Side-chain substitutions in an antibody against a Streptomyces DUF4878 protein

The target, a DUF4878 domain-containing protein from Streptomyces, or possibly one domain of it, had this sequence: MQRRQLVTAISAALLLSACGSSNGSDSIEEAKKGARNAVESYVDALNSRDADHLIEVGGVPDDSRARREAGRILADKGGRGLSITEVQIDLDMGPDAGSAKLTAKEKSGRTTQDSFSVVRVHGTWHLTVFTDRPAPSGKSTSSTE

The starting binder was an antibody Fv with these heavy and light variable domains: VH: QVQLVQSGAEVKKPGASVKVSCKASGYTFTDLSFHWVRQAPGQGLEYMGWIDGANGKTNYAQKFQGRVTMTRDTSISTVYMEVRRLRSDDTAVYYCATLNYLEGVWGQGTLVTVSS VL: DIVMTQSPSSLSASVGDRVTITCRASQNINNFLHWYQHEPGKAPKLLIYAANYLEGGVTSRFSGSGSGTDFTLTISTLQPEDFATYYCLQLHKSPHTFGGGTKVDIK

The site lay on a stretch of target strand that included Ser117, Val119, Arg120 and Val121, together with neighbouring loops bearing Pro61, Met93 to Asp96, His122 and Thr128. Antibody residues carry the prefix H: or L: for the heavy or light chain, and target residues have none. Numbering runs sequentially along each chain and follows no antibody convention. No binding was measured, and every structure and effect described here is a prediction. Each mutant was compared with the parent sequence, meaning the best design up to that point.

The first substitution was H: aspartate 52 to glycine, in CDR-H2. The aspartate had rested against Pro95 and formed a salt bridge with Arg120. The mutant was predicted to bind far less well than the parent sequence, and it could not be placed reliably on the target. Glycine has no side chain, so the likely cost was the loss of both the charge pair and the packing, perhaps with added looseness in the loop.

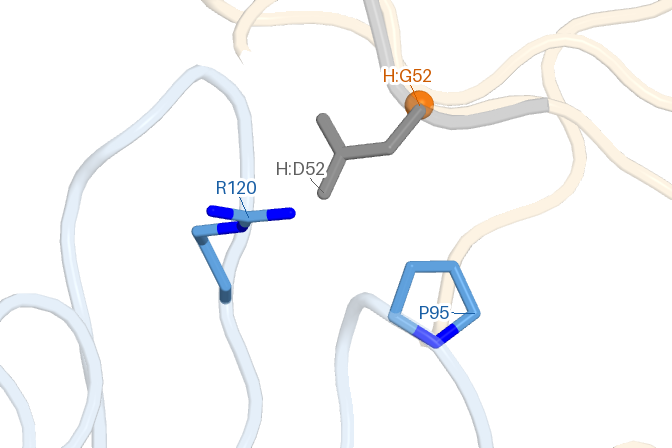
H: aspartate 52 to glycine is overlaid on the parent pose near Pro95 and Arg120, with the old side chain in gray, the new residue in orange and target residues in blue. Throughout, dashed lines are the polar contacts of just the one model drawn; the text counts only contacts that most of the models share.

In CDR-H3, H: tyrosine 101, whose ring lay against Val119 and Thr128, was changed to glutamate. This brought a steep decline in predicted binding, and the model settled on no clear arrangement for the complex. Valine and the methyl group of threonine offer a nonpolar surface, which would suit an aromatic ring better than a carboxylate that must shed water to approach it.

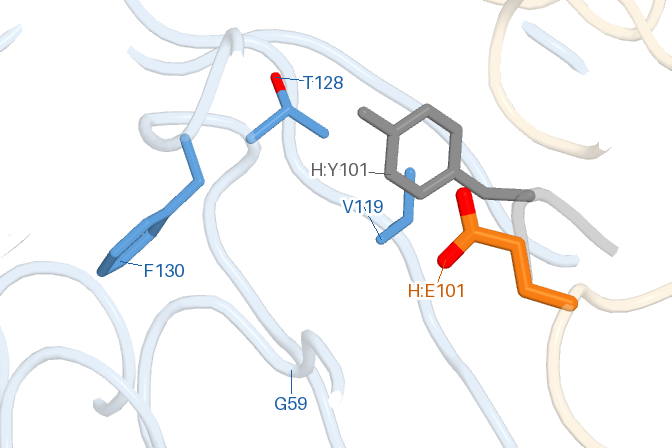
H: tyrosine 101 to glutamate is overlaid on the parent pose beside Gly59, Val119, Thr128 and Phe130.

H: asparagine 55 to arginine altered a CDR-H2 residue that had made no consistent contact with the target. In the prediction, this mutant bound much worse and had no dependable binding geometry. The contacts did not explain the loss, although a residue can help to shape its loop without touching the target.

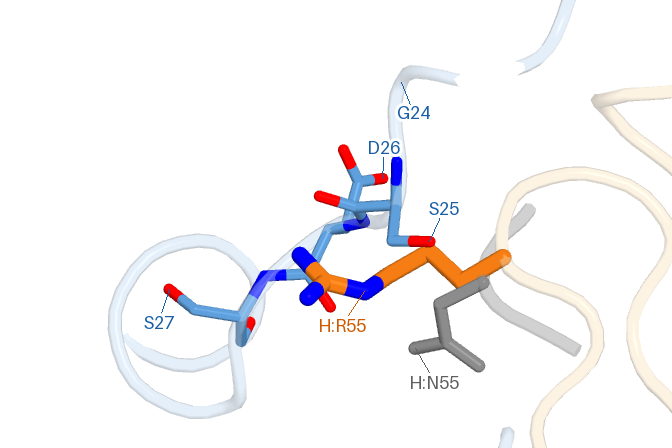
H: asparagine 55 to arginine is overlaid on the parent pose near Gly24, Ser25, Asp26 and Ser27.

H: asparagine 100, which only grazed Arg120, Val121 and His122 from CDR-H3, was replaced by valine. Relative to the parent sequence, the modelled interaction became far weaker, and the position of the antibody was uncertain. Such light contacts hardly accounted for the effect. Valine branches close to the backbone and lacks an amide, so it may have disturbed the loop that presented H:Tyr101 and its neighbours.

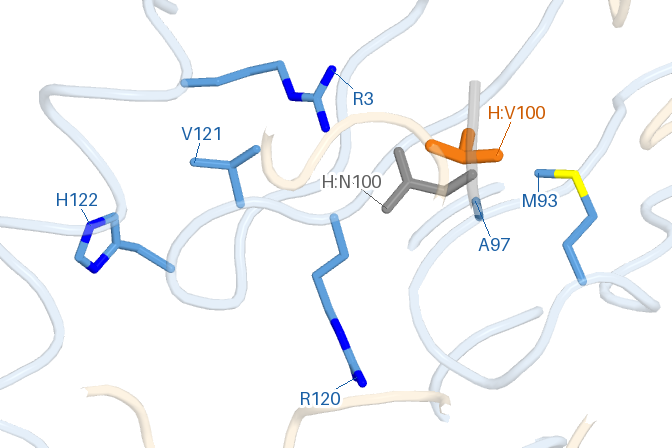
H: asparagine 100 to valine is shown with Met93, Ala97, Arg120, Val121 and His122.

The substitution H: tyrosine 101 to serine again removed the ring that covered Val119 and Thr128. The mutant fell far short of the parent sequence in predicted binding and yielded no trustworthy pose. Serine is uncharged, so the charge of glutamate could not be the whole explanation at this position. Both results pointed to a need for a large side chain able to cover the nonpolar patch.

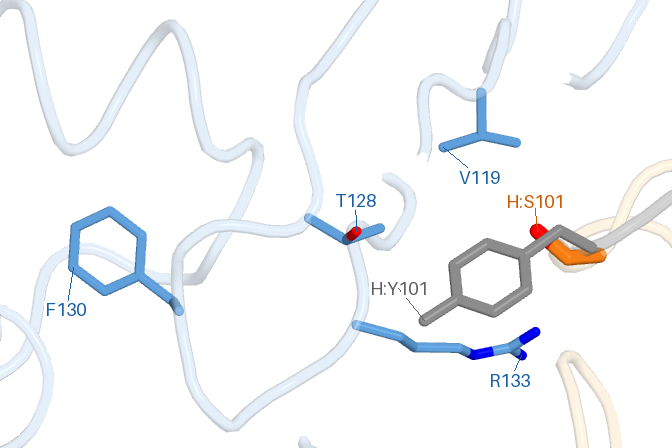
H: tyrosine 101 to serine is shown with Val119, Thr128, Phe130 and Arg133.

H: alanine 54, a CDR-H2 residue with no regular target contact, was changed to phenylalanine. A large drop in computed binding followed, leaving the placement of the antibody unresolved. No lost contact accounted for this. The bulky ring may have crowded either its own loop or the nearby target segment around Ser25.

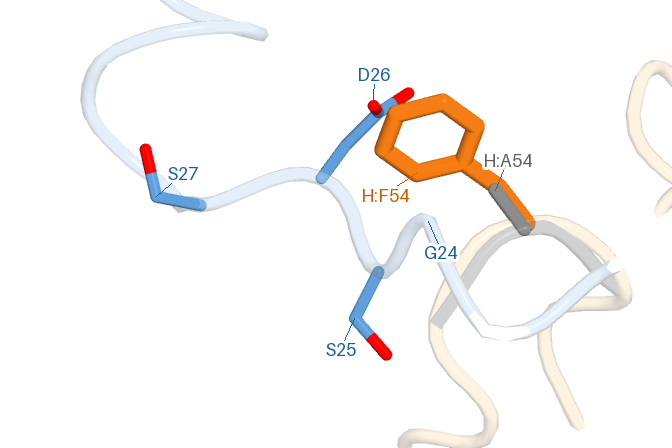
H: alanine 54 to phenylalanine is overlaid on the parent pose near Gly24, Ser25, Asp26 and Ser27.

H: glutamate 103 to leucine changed a CDR-H3 side chain that had both leaned on His122 and hydrogen-bonded to it. This mutant was expected to bind the target much worse, and no convincing complex emerged. Leucine offers comparable bulk but cannot accept a hydrogen bond, which suggested that the polar link to the histidine mattered.

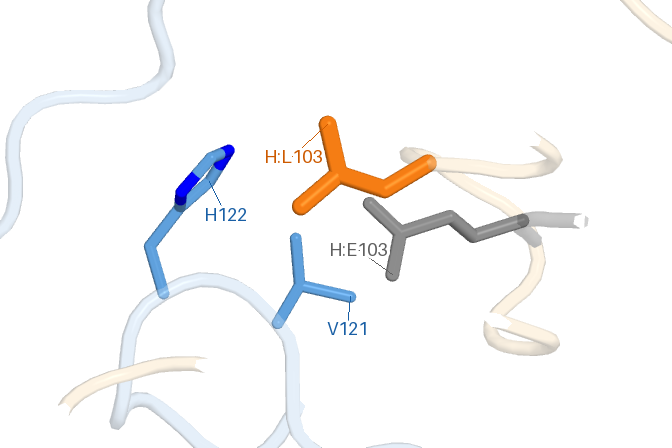
H: glutamate 103 to leucine is shown with Val121 and His122.

H: asparagine 55, which lacked a steady partner on the target, was next changed to aspartate. The predicted interaction was far weaker than that of the parent sequence, with no well-defined pose. Aspartate nearly matches asparagine in shape, so size alone could not explain the results here. Since both charges had fared poorly, the neutral amide may have been needed, but the contacts gave no reason why.

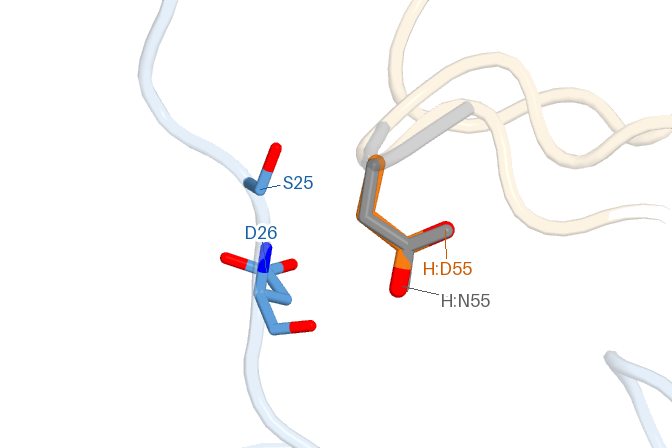
H: asparagine 55 to aspartate is overlaid on the parent pose near Ser25 and Asp26.

In CDR-L3, L: histidine 92, which lay against Met93, was replaced by phenylalanine. The mutant was predicted to outbind the parent sequence by a wide margin. The new ring still packed on Met93, while the antibody shifted on the target and L:Asn52 gained a hydrogen bond to Arg65. The flexible, sulfur-containing side chain of methionine pairs well with aromatic rings and probably favoured the less polar phenylalanine, although the shift may also have contributed. This mutant became the parent sequence.

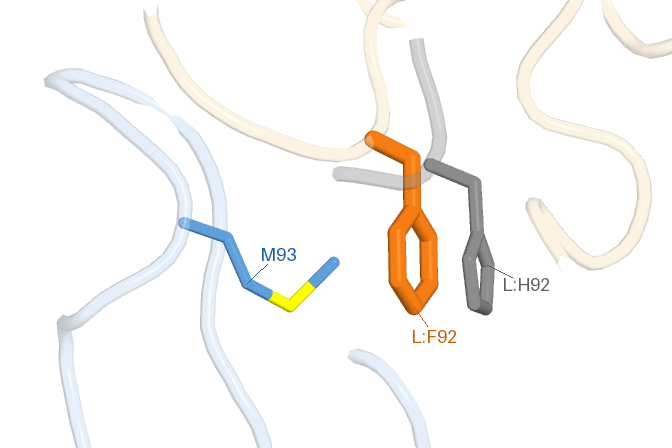
L: histidine 92 to phenylalanine is shown with Met93.

One mutant combined H: leucine 32 to phenylalanine with H: aspartate 52 to tyrosine. In the parent sequence, the leucine packed on His122 and the aspartate paired with Arg120. Together the substitutions caused a severe decline in predicted binding, and the complex could not be modelled with confidence. Their effects could not be separated. Tyrosine, like glycine before it, could not make the salt bridge, but crowding by either new ring was also possible.

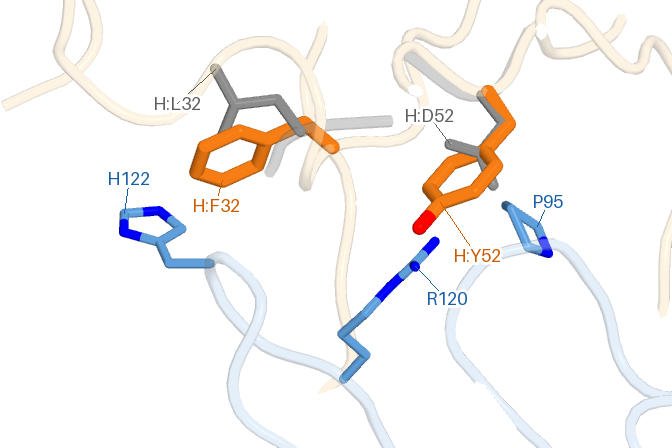
H: leucine 32 to phenylalanine and H: aspartate 52 to tyrosine are overlaid on the parent pose near Pro95, Arg120 and His122.

L: serine 94 to aspartate altered a CDR-L3 residue that had only brushed Met93, Gly94 and Pro95. In the prediction, this mutant bound the target better. The aspartate formed a hydrogen bond to the backbone of Gly94, while the one between L:Asn30 and Ser117 was lost. Glycine leaves its backbone accessible, and the longer carboxylate side chain may have reached an amide that serine could not. The substitution was carried forward.

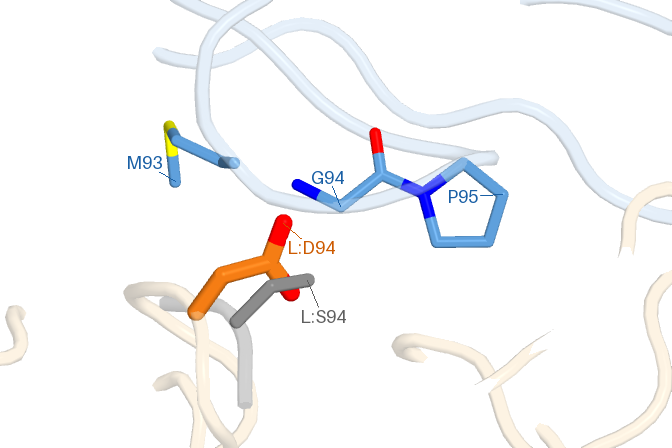
L: serine 94 to aspartate is shown with Met93, Gly94 and Pro95.

H: leucine 102 to phenylalanine was made together with L: asparagine 31 to threonine. The leucine had packed on Gly59 and Val121, and the asparagine had made glancing contact with Phe130 and Thr131. Relative to the parent sequence, the pair strengthened the modelled interaction. H:Phe102 kept the contacts of the leucine and also reached Val119 and His126, whereas L:Thr31 had no stable contact. Fuller coverage of this largely nonpolar surface was a plausible cause, but neither substitution was tested alone. Both entered the parent sequence.

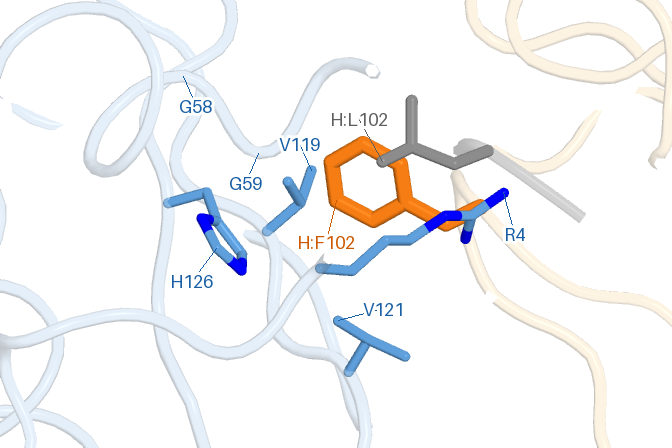
H: leucine 102 to phenylalanine is shown with Gly58, Gly59, Val119, Val121 and His126.

In CDR-L2, L: asparagine 52 was changed to serine. The asparagine had hydrogen-bonded to Arg65 through both backbone and side chain. The mutant roughly matched the parent sequence in predicted binding. Serine preserved both kinds of bond, so its hydroxyl apparently served as well as the amide oxygen in accepting a hydrogen bond from arginine. The asparagine was retained.

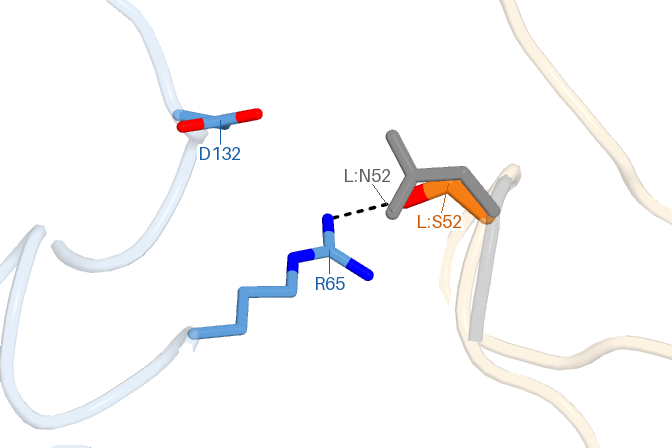
L: asparagine 52 to serine is shown with Arg65 and Asp132.

H: leucine 32 to threonine was paired with L: leucine 91 to valine. The first leucine had packed on His122, and the second had scarcely reached Met93. The result was a sharp decline in computed binding. Neither new residue held a contact with the target, the pose shifted, and H:His35 lost its packing on Pro95. The shorter, branched side chains may have left gaps or given the loops less support, though the loss could not be assigned to either one.

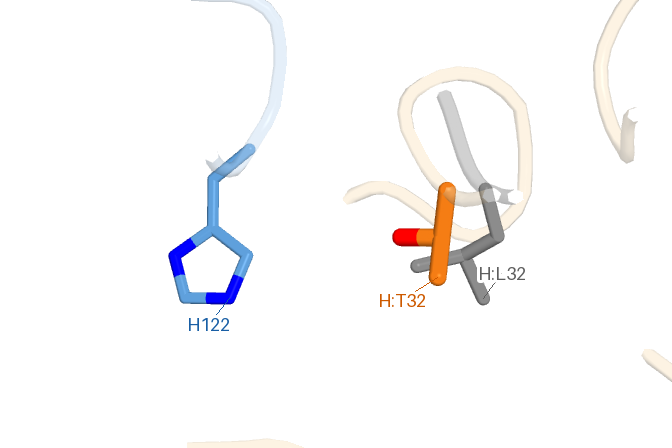
H: leucine 32 to threonine is shown with His122.

Another mutant carried H: glutamate 103 to isoleucine and L: aspartate 94 to isoleucine. The glutamate had packed on and hydrogen-bonded to His122, while the aspartate, in the model of this parent sequence, only grazed Gly94. The mutant was predicted to bind much worse. It adopted a different pose, in which L:Ile94 packed on Gly94 and H:Ile103 had no lasting contact. Loss of the bond to His122 was a likely factor, in keeping with the earlier leucine mutant, but the light-chain substitution may have added to the cost.

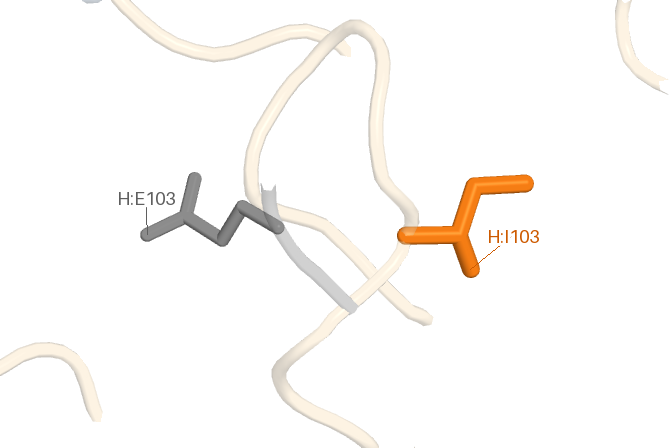
H: glutamate 103 to isoleucine is shown with the parent antibody overlaid on the new pose and no target residue near enough to draw.

L: leucine 91, in marginal contact with Met93, was changed to isoleucine. The predicted interaction was neither appreciably stronger nor weaker, and the parent sequence was kept. Isoleucine touched Met93 just as lightly, as might be expected of a nonpolar side chain of the same size. This tolerance hinted that H: leucine 32 to threonine had been the more damaging member of the earlier pair, although valine is smaller and was never tested alone.

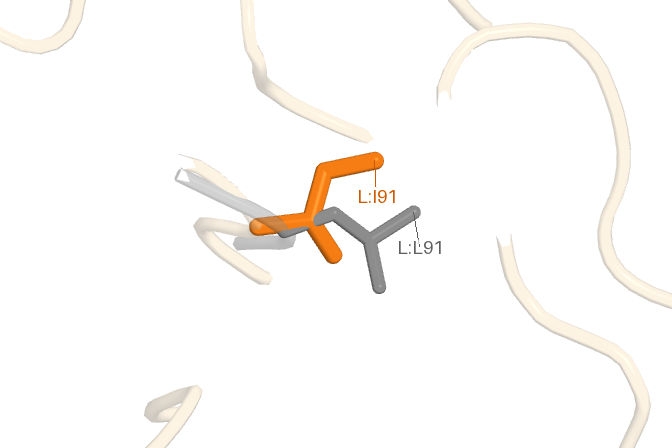
L: leucine 91 to isoleucine is shown with no target residue near enough to draw.

The best design therefore carried L: histidine 92 to phenylalanine, L: serine 94 to aspartate, H: leucine 102 to phenylalanine and L: asparagine 31 to threonine. It was predicted to bind far better than the starting antibody, and its interface was modelled with confidence.

Its sequence was: VH: QVQLVQSGAEVKKPGASVKVSCKASGYTFTDLSFHWVRQAPGQGLEYMGWIDGANGKTNYAQKFQGRVTMTRDTSISTVYMEVRRLRSDDTAVYYCATLNYFEGVWGQGTLVTVSS VL: DIVMTQSPSSLSASVGDRVTITCRASQNINTFLHWYQHEPGKAPKLLIYAANYLEGGVTSRFSGSGSGTDFTLTISTLQPEDFATYYCLQLFKDPHTFGGGTKVDIK

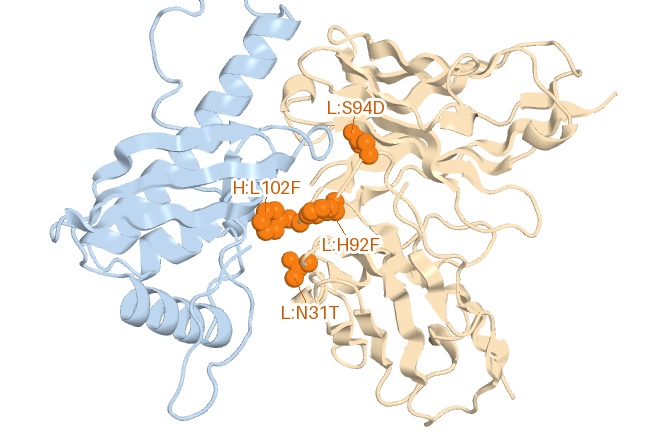
The final complex is shown with the target in pale blue, the antibody in pale orange and the substituted side chains as orange spheres.

Taken together, the predictions favoured aromatic side chains over the nonpolar parts of this target: L:Phe92 on Met93, H:Tyr101 on Val119 and Thr128, and, with less certainty, H:Phe102 across Gly59, Val119, Val121 and His126. Around these they favoured matched polar partners, namely H:Asp52 for Arg120, H:Glu103 for His122, and asparagine or serine at L:52 for Arg65. Aspartate was preferred to serine at L:94, although its bond to Gly94 did not persist. H:Leu32 on His122, H:Trp50 on Gly94 and Pro95, and H:Ser33 bonded to Asp96 also belonged to the final interface, but their individual contributions were not tested.

The predictions argued against removing the carboxylate at H:52 or H:103 and against a small or acidic residue at H:101. They also disfavoured a large ring at H:54, either charge at H:55 and valine at H:100. The original residues at those last positions had little or no contact with the target at the start, yet they were best left in place.